# Fitting a minibinder to a Trichomonas vaginalis protein

The binder covers an exposed strand edge, a neighbouring hydrophobic helix face and several loops on its target, the bacteriophage T5 Orf172 DNA-binding domain-containing protein of Trichomonas vaginalis. All structures and effects here come from computation, with nothing measured by experiment.

Target: MISVKFYGTAAYLIDKSLIPIVLLWLDPVVGYNFITYGSFNTERCSEGLLYIVQKPKDFNTKRYKIGRTYNITLRYDSSVNRVKVVLVNDMRAAETELLEKFEKMYGAPIKGKETFEVDEIDKAIKLFDEVAEKYM

Starting binder: QIFSHSPPERGFQLVSVEYEEDDDDDDPGSIIFTFKKGDNIIQVYIAEDEDDKNGDLYLLKIQLFRRIRQ

Structure prediction before any mutation:
């Protein structure tokens, strides 16, 4: 967590037809690859963040979401409770193992593949830390 | 206006482009551009809007901030 001075934020909803123009405006190589190949064709970094979060809709419940991201503050705004966030190497492998172990401990995900009903969050944090430590 | 000049036109250097794949959960795939000029940072986040059932809209977030004393 880096201490920062915040100068401004803007958020826009834009039609998908404008995305190629935005990408070209930001970086011509990324924009060209998107227009040409239909993909971002970007570098994939194995280092990233592994997390447990709780979205506002799940506050005061036992539902928690686990996952991975390159930037937790852009992915989730400040309304999301960031229960645990850890920097790991090989975040995709770390997430795969984490999902497997959560499913074994807590059963099938409630929705999608990443939300679980967790009886005791302190135990879930311990399991999270055990997995994350293997990829630090 | 924020779109009148790109980060490179404002003298920022692109330092990373990071992509998160779309998964089966509520969180769509996204791409993050990080630009730096000295201690000033611009990050641009682009993702499919998760509330748009038709897949026609994208969320674009732009943040400008500065690292404070190391």
């Amino acid at each position: 967590m880096i201490s920062v001075k915040f100068y401004g934020t803007a958020a826009y909803l834009i039609d998908k037809s404008l995305i190629p123009i935005v990408l070209l405006w930001l970086d011509p190589v990324v924009g060209y690859n998107f227009i040409t190949y239909g993909s971002f064709n970007t570098e994939r970094c194995s280092e990233g963040l592994l997390y447990i979060v709780q979205k506002p809709k799940d506050f005061n419940t036992k539902r928690y979401k686990i996952g991975r991201t390159y930037n937790i503050t852009l992915r989730y705004d400040s309304s999301v409770n960031r229960v645990k966030v850890v920097l790991v190497n090989d975040m995709r492998a770390a997430e795969t193992e984490l999902l497997e172990k959560f499913e074994k401990m807590y059963g099938a995900p409630i929705k999608g593949k990443e939300t679980f009903e967790v009886d005791e969050i302190d135990k879930a944090i311990k399991l999270f830390d055990e997995v994350a430590e293997k990829y630090m | 206006q924020i779109f009148s000049h790109s980060p490179p036109e404002r003298g920022f250097q692109l330092v990373s482009v990071e992509y998160e794949e779309d998964d089966d959960d509520d969180d769509p795939g996204s791409i993050i551009f990080t630009f730096k000029k000295g201690d000033n940072i611009i990050q641009v986040y682009i993702a499919e809007d998760e509330d748009d059932k038709n897949g026609d809209l994208y969320l674009l977030k732009i943040q400008l901030f500065r690292r404070i004393r190391q």

Every swap is in the 70-residue binder, and each variant is compared with the parent, the best design so far.

## D25E+R66E

Binder D25 has no steady contact, while R66 pairs backbones with target K5 and rests on Y7. Does D25E+R66E enhance predicted binding?

Prediction: No, it is essentially unaltered, and the parent stays. E25 only grazes target K111. E66 keeps both contacts and adds a hydrogen bond to Y7. Backbone pairing probably matters more here than charge.

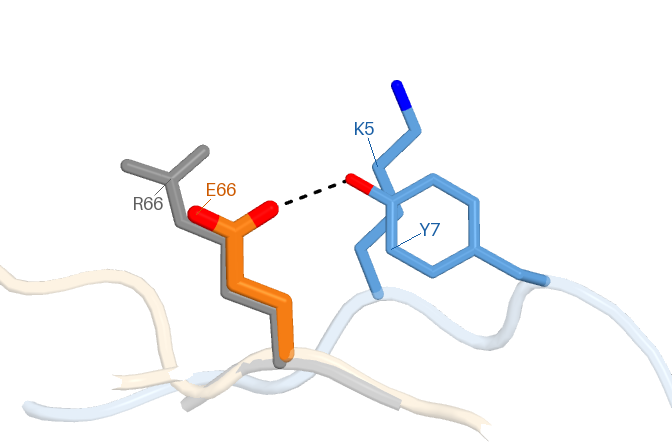
R66E beside target K5 and Y7, with the old binder overlaid on the new pose (old side chain gray, new orange, target blue). In every panel, a dashed line is a polar contact in that particular model; the text follows the consensus of the predictions, so the two can differ.

## E20L+D56V

Binder E20 hydrogen-bonds to target T69 and forms a salt bridge with R75. D56 meets target K16 through both backbone and charge. Does E20L+D56V send predicted binding up, down or leave it flat?

Prediction: Down, with no reliable pose. Hydrophobic side chains cannot form either salt bridge, a plausible cost, though neither swap is tested alone.

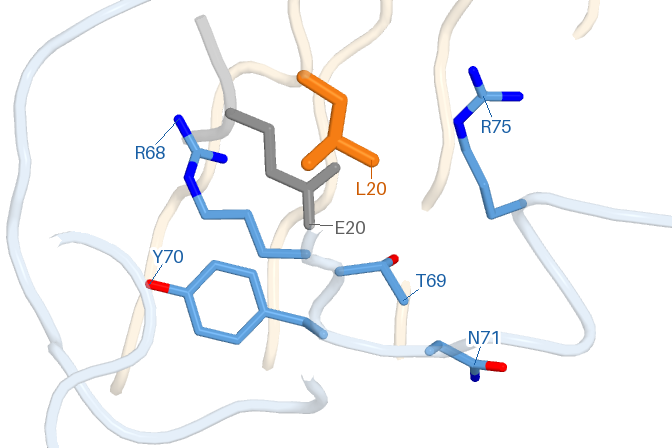
E20L near target T69, Y70 and R75.

## K61A+L64I

Binder K61 hydrogen-bonds to the backbone of target L74. L64 pairs with target Y7 and G8 and leans on Y7. Should K61A+L64I bind more tightly than the parent?

Prediction: No, less tightly, and its placement is uncertain. Alanine cannot make lysine's side-chain hydrogen bond, and isoleucine's branching may fit poorly. Either could be responsible.

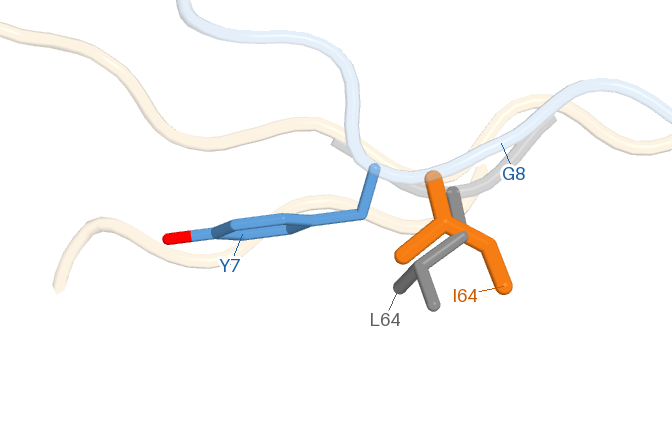
L64I beside target Y7 and G8.

## I62F+I68L

Binder I62 pairs backbones with target A10. I68 pairs with target S3 and lies against S3, V4 and K5. Is predicted binding enhanced by I62F+I68L?

Prediction: Yes, enhanced, and this becomes the parent. F62 keeps its pairing and reaches target Y12 and W25, while L68 repeats the old contacts. Aromatic packing is the likelier explanation, but the swaps are not separated.

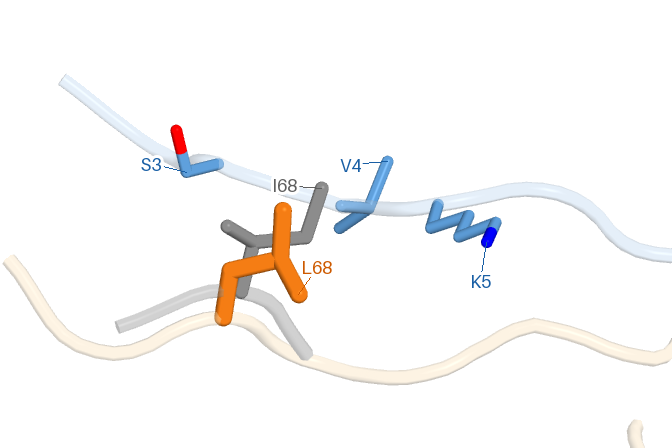
I68L along target S3, V4 and K5, with the old binder overlaid on the new pose.

## F35Q

Binder F35 rests against target L26 on the helix. Up, down or flat: how does F35Q affect predicted binding?

Prediction: Down, and no dependable pose emerges. A polar amide probably covers this leucine poorly, and may also weaken the binder's own fold.

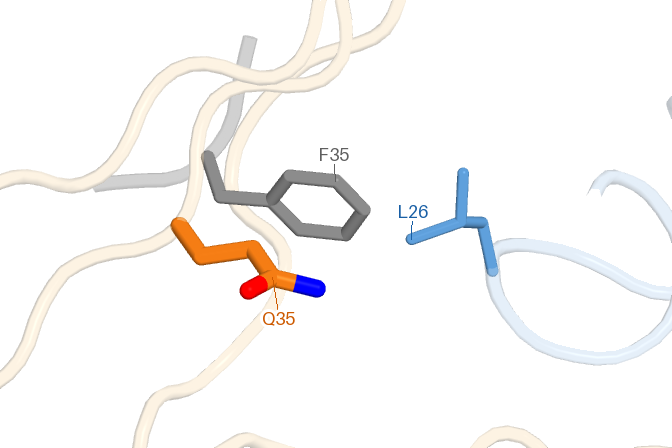
F35Q beside target L26.

## E18N

Binder E18 touches target R44 and Y70 and forms a salt bridge with R92. Is E18N expected to bind more tightly than the parent?

Prediction: Yes, far more tightly, and it becomes the parent. N18 gives up the salt bridge, contacts target E43 and Y70, and hydrogen-bonds to the C45 backbone. Binder Y19 now pairs backbones with target E43. The shorter, neutral side chain seems to let this strand settle against the target's loop.

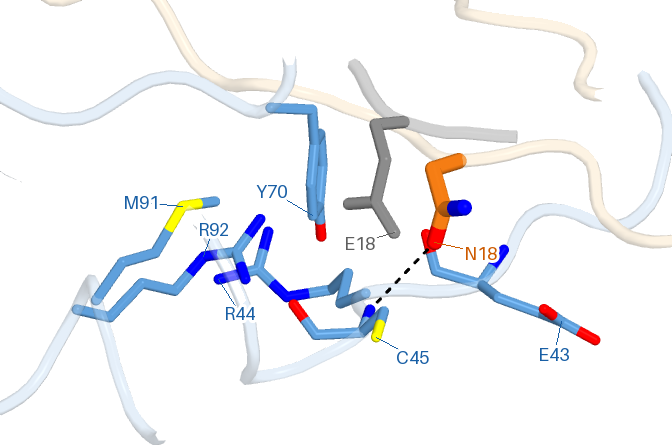
E18N among target E43, R44, C45, Y70 and R92.

## I31V+F62M

Binder I31 touches target F40. F62 bonds to target T9 and A10 through its backbone and nestles against Y12 and W25. Does I31V+F62M enhance predicted binding?

Prediction: No, it is greatly diminished. V31 still touches F40, but M62 retains only the A10 pairing. Losing the ring is the likely cause, although the valine may contribute.

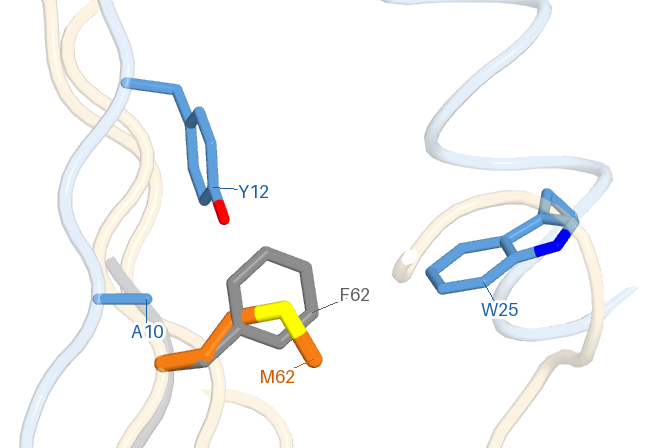
F62M near target A10, Y12 and W25.

## I31F+L57I

Binder I31 lies against target F40, and L57 only brushes target I14 and D15. With I31F+L57I, is predicted binding up, down or flat?

Prediction: Flat, so the parent stays. F31 contacts target F40 and T42, and I57 meets target L13. These additions bring no evident net benefit.

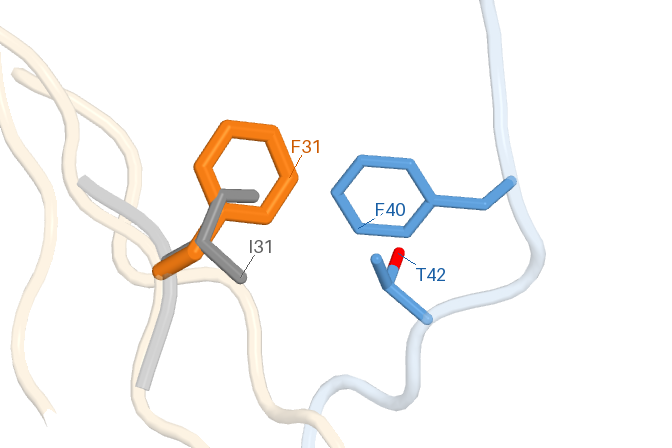
I31F beside target F40 and T42.

## L60F

Binder L60 pairs backbones with target Y12 and fits against I14 and V22. Should L60F bind more tightly than the parent?

Prediction: No, far less tightly. F60 keeps those contacts, so they do not explain the drop. Elsewhere, binder N18 and Y19 lose their hold on target E43, suggesting that the larger ring shifts the binder.

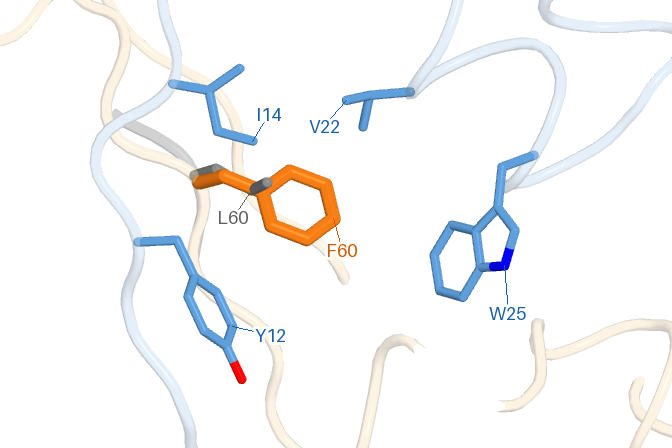
L60F among target Y12, I14, V22 and W25.

## P8K

Binder P8, in a loop, skims target L26. Is predicted binding enhanced by P8K?

Prediction: No, diminished. K8 gains a salt bridge with target D27, but the binder's N18 and Y19 lose their bonds to target C45 and E43, respectively. An exposed charge pair may not repay those losses or the loss of proline's rigidity.

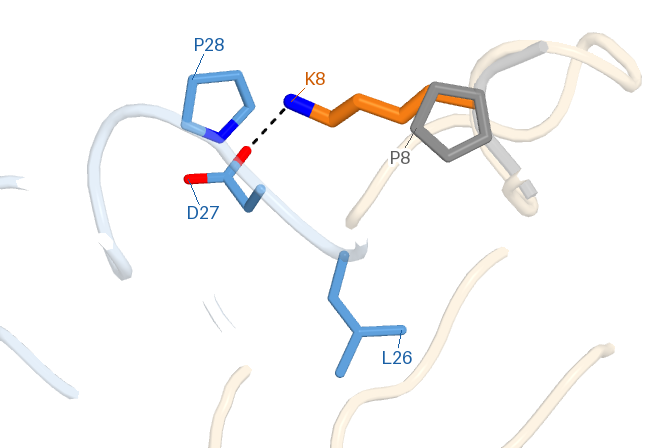
P8K near target L26, D27 and P28.

## F33M+I46P

Binder F33 covers target L23, L26 and V30, while I46 makes only glancing contact with the same helix. Up, down or flat: what does F33M+I46P do to predicted binding?

Prediction: Sharply down, without a trustworthy pose. Methionine removes a broad ring, and proline, lacking a backbone NH, may disrupt the binder's strand. Their effects cannot be told apart.

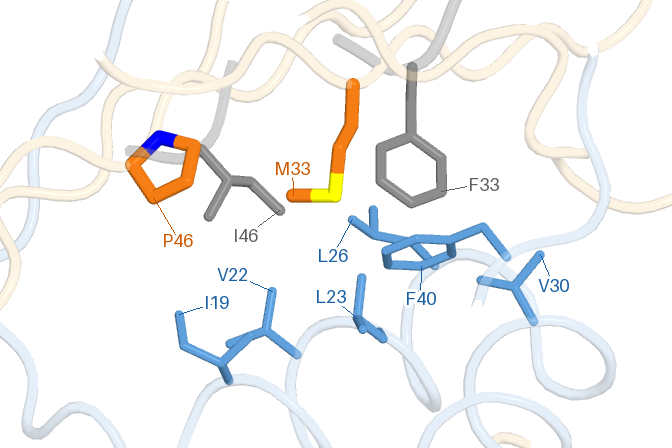
F33M+I46P facing target I19, V22, L23, L26, V30 and F40.

## I32L

Binder I32 sits against target Y70. Is I32L expected to bind more tightly than the parent?

Prediction: No, about as tightly, and the parent stays. L32 also meets Y70, which apparently accepts either hydrophobic shape.

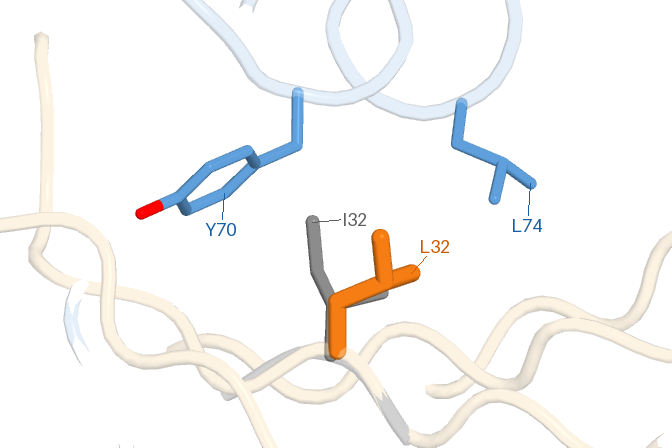
I32L near target Y70 and L74.

## I2D+V17N

Binder I2 touches target Y12. V17 rests on target F40 and pairs backbones with E43. Does I2D+V17N enhance predicted binding?

Prediction: No, it is greatly diminished. D2 finds no lasting partner, and N17 trades its contacts for a hydrogen bond to the target's N41 backbone. Binder N18 and Y19 also lose hydrogen bonds. Both swaps remove hydrophobic cover from an aromatic ring, so both may contribute.

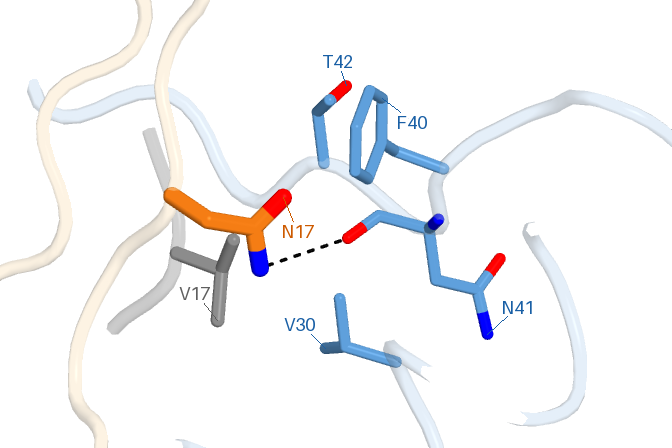
V17N near target V30, F40, N41 and T42.

## F33R+L68Y

Binder F33 covers target L23, L26 and V30, and L68 runs along target S3, V4 and K5. Does F33R+L68Y leave predicted binding up, down or flat?

Prediction: Far down, with no settled pose. Arginine brings charge to a hydrophobic patch, a likely penalty, though the bulkier tyrosine cannot be excluded.

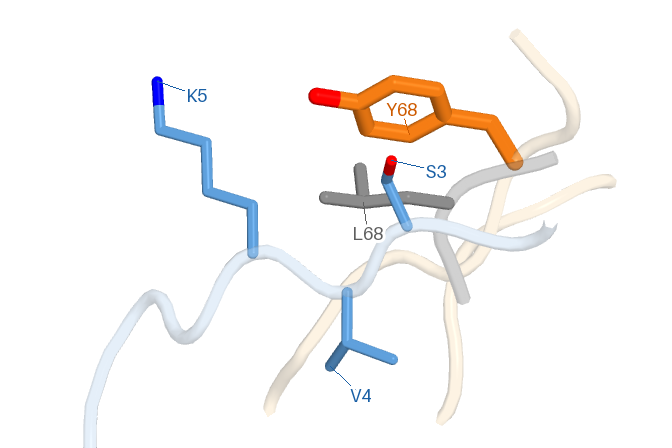
L68Y beside target S3, V4 and K5.

## I32L+L64D

Binder I32 contacts target Y70. L64 pairs with target Y7 and G8, its side chain on Y7. Should I32L+L64D bind more tightly than the parent?

Prediction: No, less tightly. L32 now only grazes Y70, D64 keeps the old contacts, and binder N18 loses target E43 and C45. Since I32L alone is neutral, aspartate is the probable cause, perhaps because its charge suits the tyrosine ring poorly.

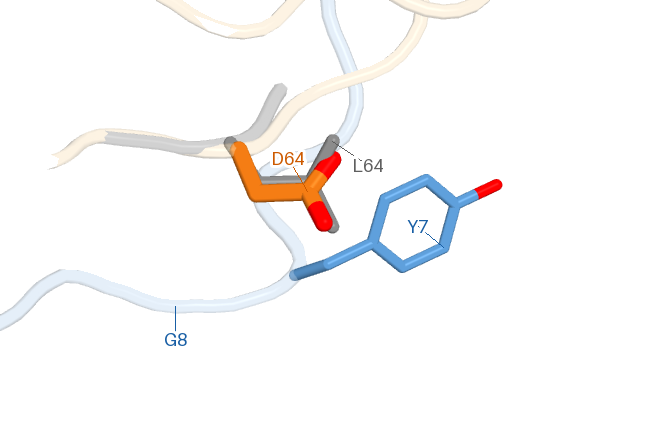
L64D beside target Y7 and G8.

## Y45R

Binder Y45 leans on target L74. Is predicted binding enhanced by Y45R?

Prediction: No, essentially unaltered, so the parent stays. R45 still contacts L74, probably through its long hydrocarbon stem, and approaches the like charge of target R75 at no evident net cost.

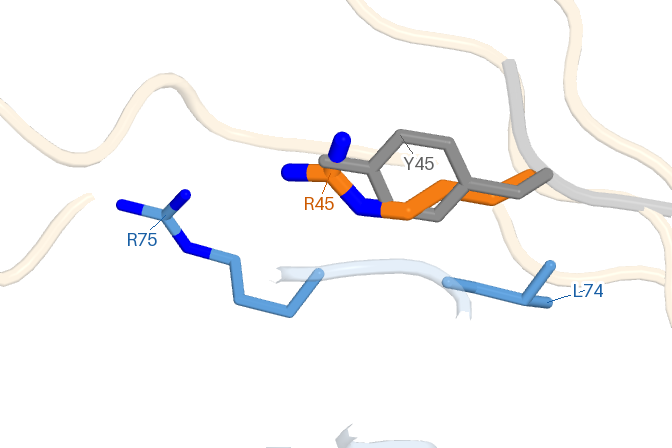
Y45R near target L74 and R75.

## I31F

Binder I31 contacts target F40. Up, down or flat: how does I31F alone affect predicted binding?

Prediction: Flat, and the parent stays. F31 again reaches both F40 and T42 on the target. This site seems to have room for a ring without needing one.

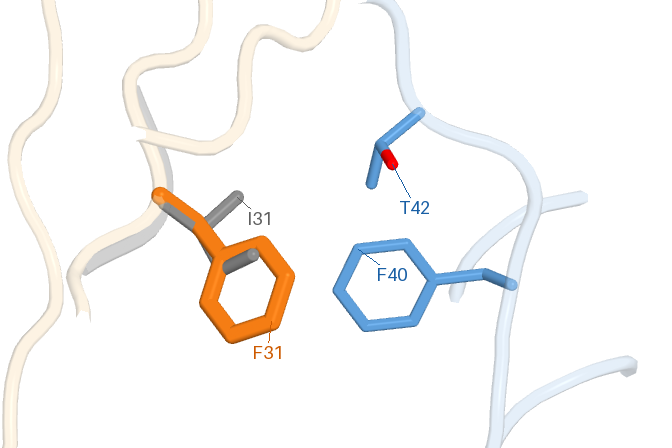
I31F against target F40 and T42.

## What this target wants

The best design carries E18N+I62F+I68L and is predicted to bind far better than the starting binder, with a confidently modelled interface.

Final binder: QIFSHSPPERGFQLVSVNYEEDDDDDDPGSIIFTFKKGDNIIQVYIAEDEDDKNGDLYLLKFQLFRRLRQ

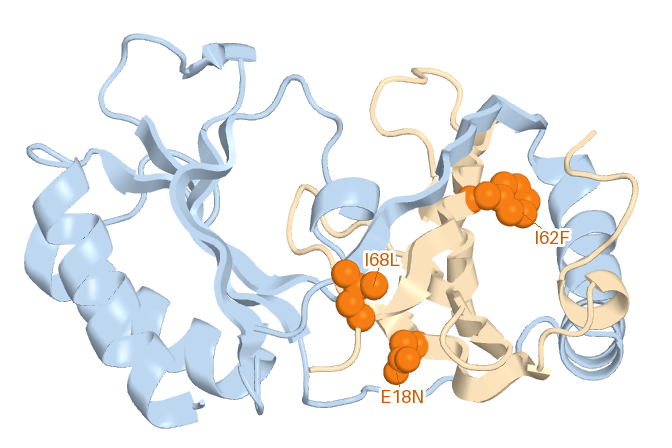
The final complex, with the target pale blue, the binder pale orange and the changed side chains as orange spheres.

The predictions favor a binder strand, positions 56 to 68, that pairs backbones along the target's edge from K16 to S3. On that strand they favor phenylalanine at 62 against target Y12 and W25, and leucine at 60 and 64. Binder F33 and F35 supply hydrophobic cover for the helix around target L26.

At the target loop from F40 to C45, they favor hydrophobic V17 and short, neutral N18, alongside Y19's backbone pairing. They also favor keeping binder P8 and, on evidence from paired swaps only, I2, E20, D56 and K61. Binder positions 31, 32, 45 and 66 tolerate the alternatives described, apart from an unresolved doubt over valine at 31.

The models argue against extra bulk at binder position 60, polar side chains on the hydrophobic contacts at 35 and probably 2, 17, 33 and 64, and probably proline within a strand. A new salt bridge is no guarantee of a predicted gain, especially when backbone hydrogen bonds are lost elsewhere.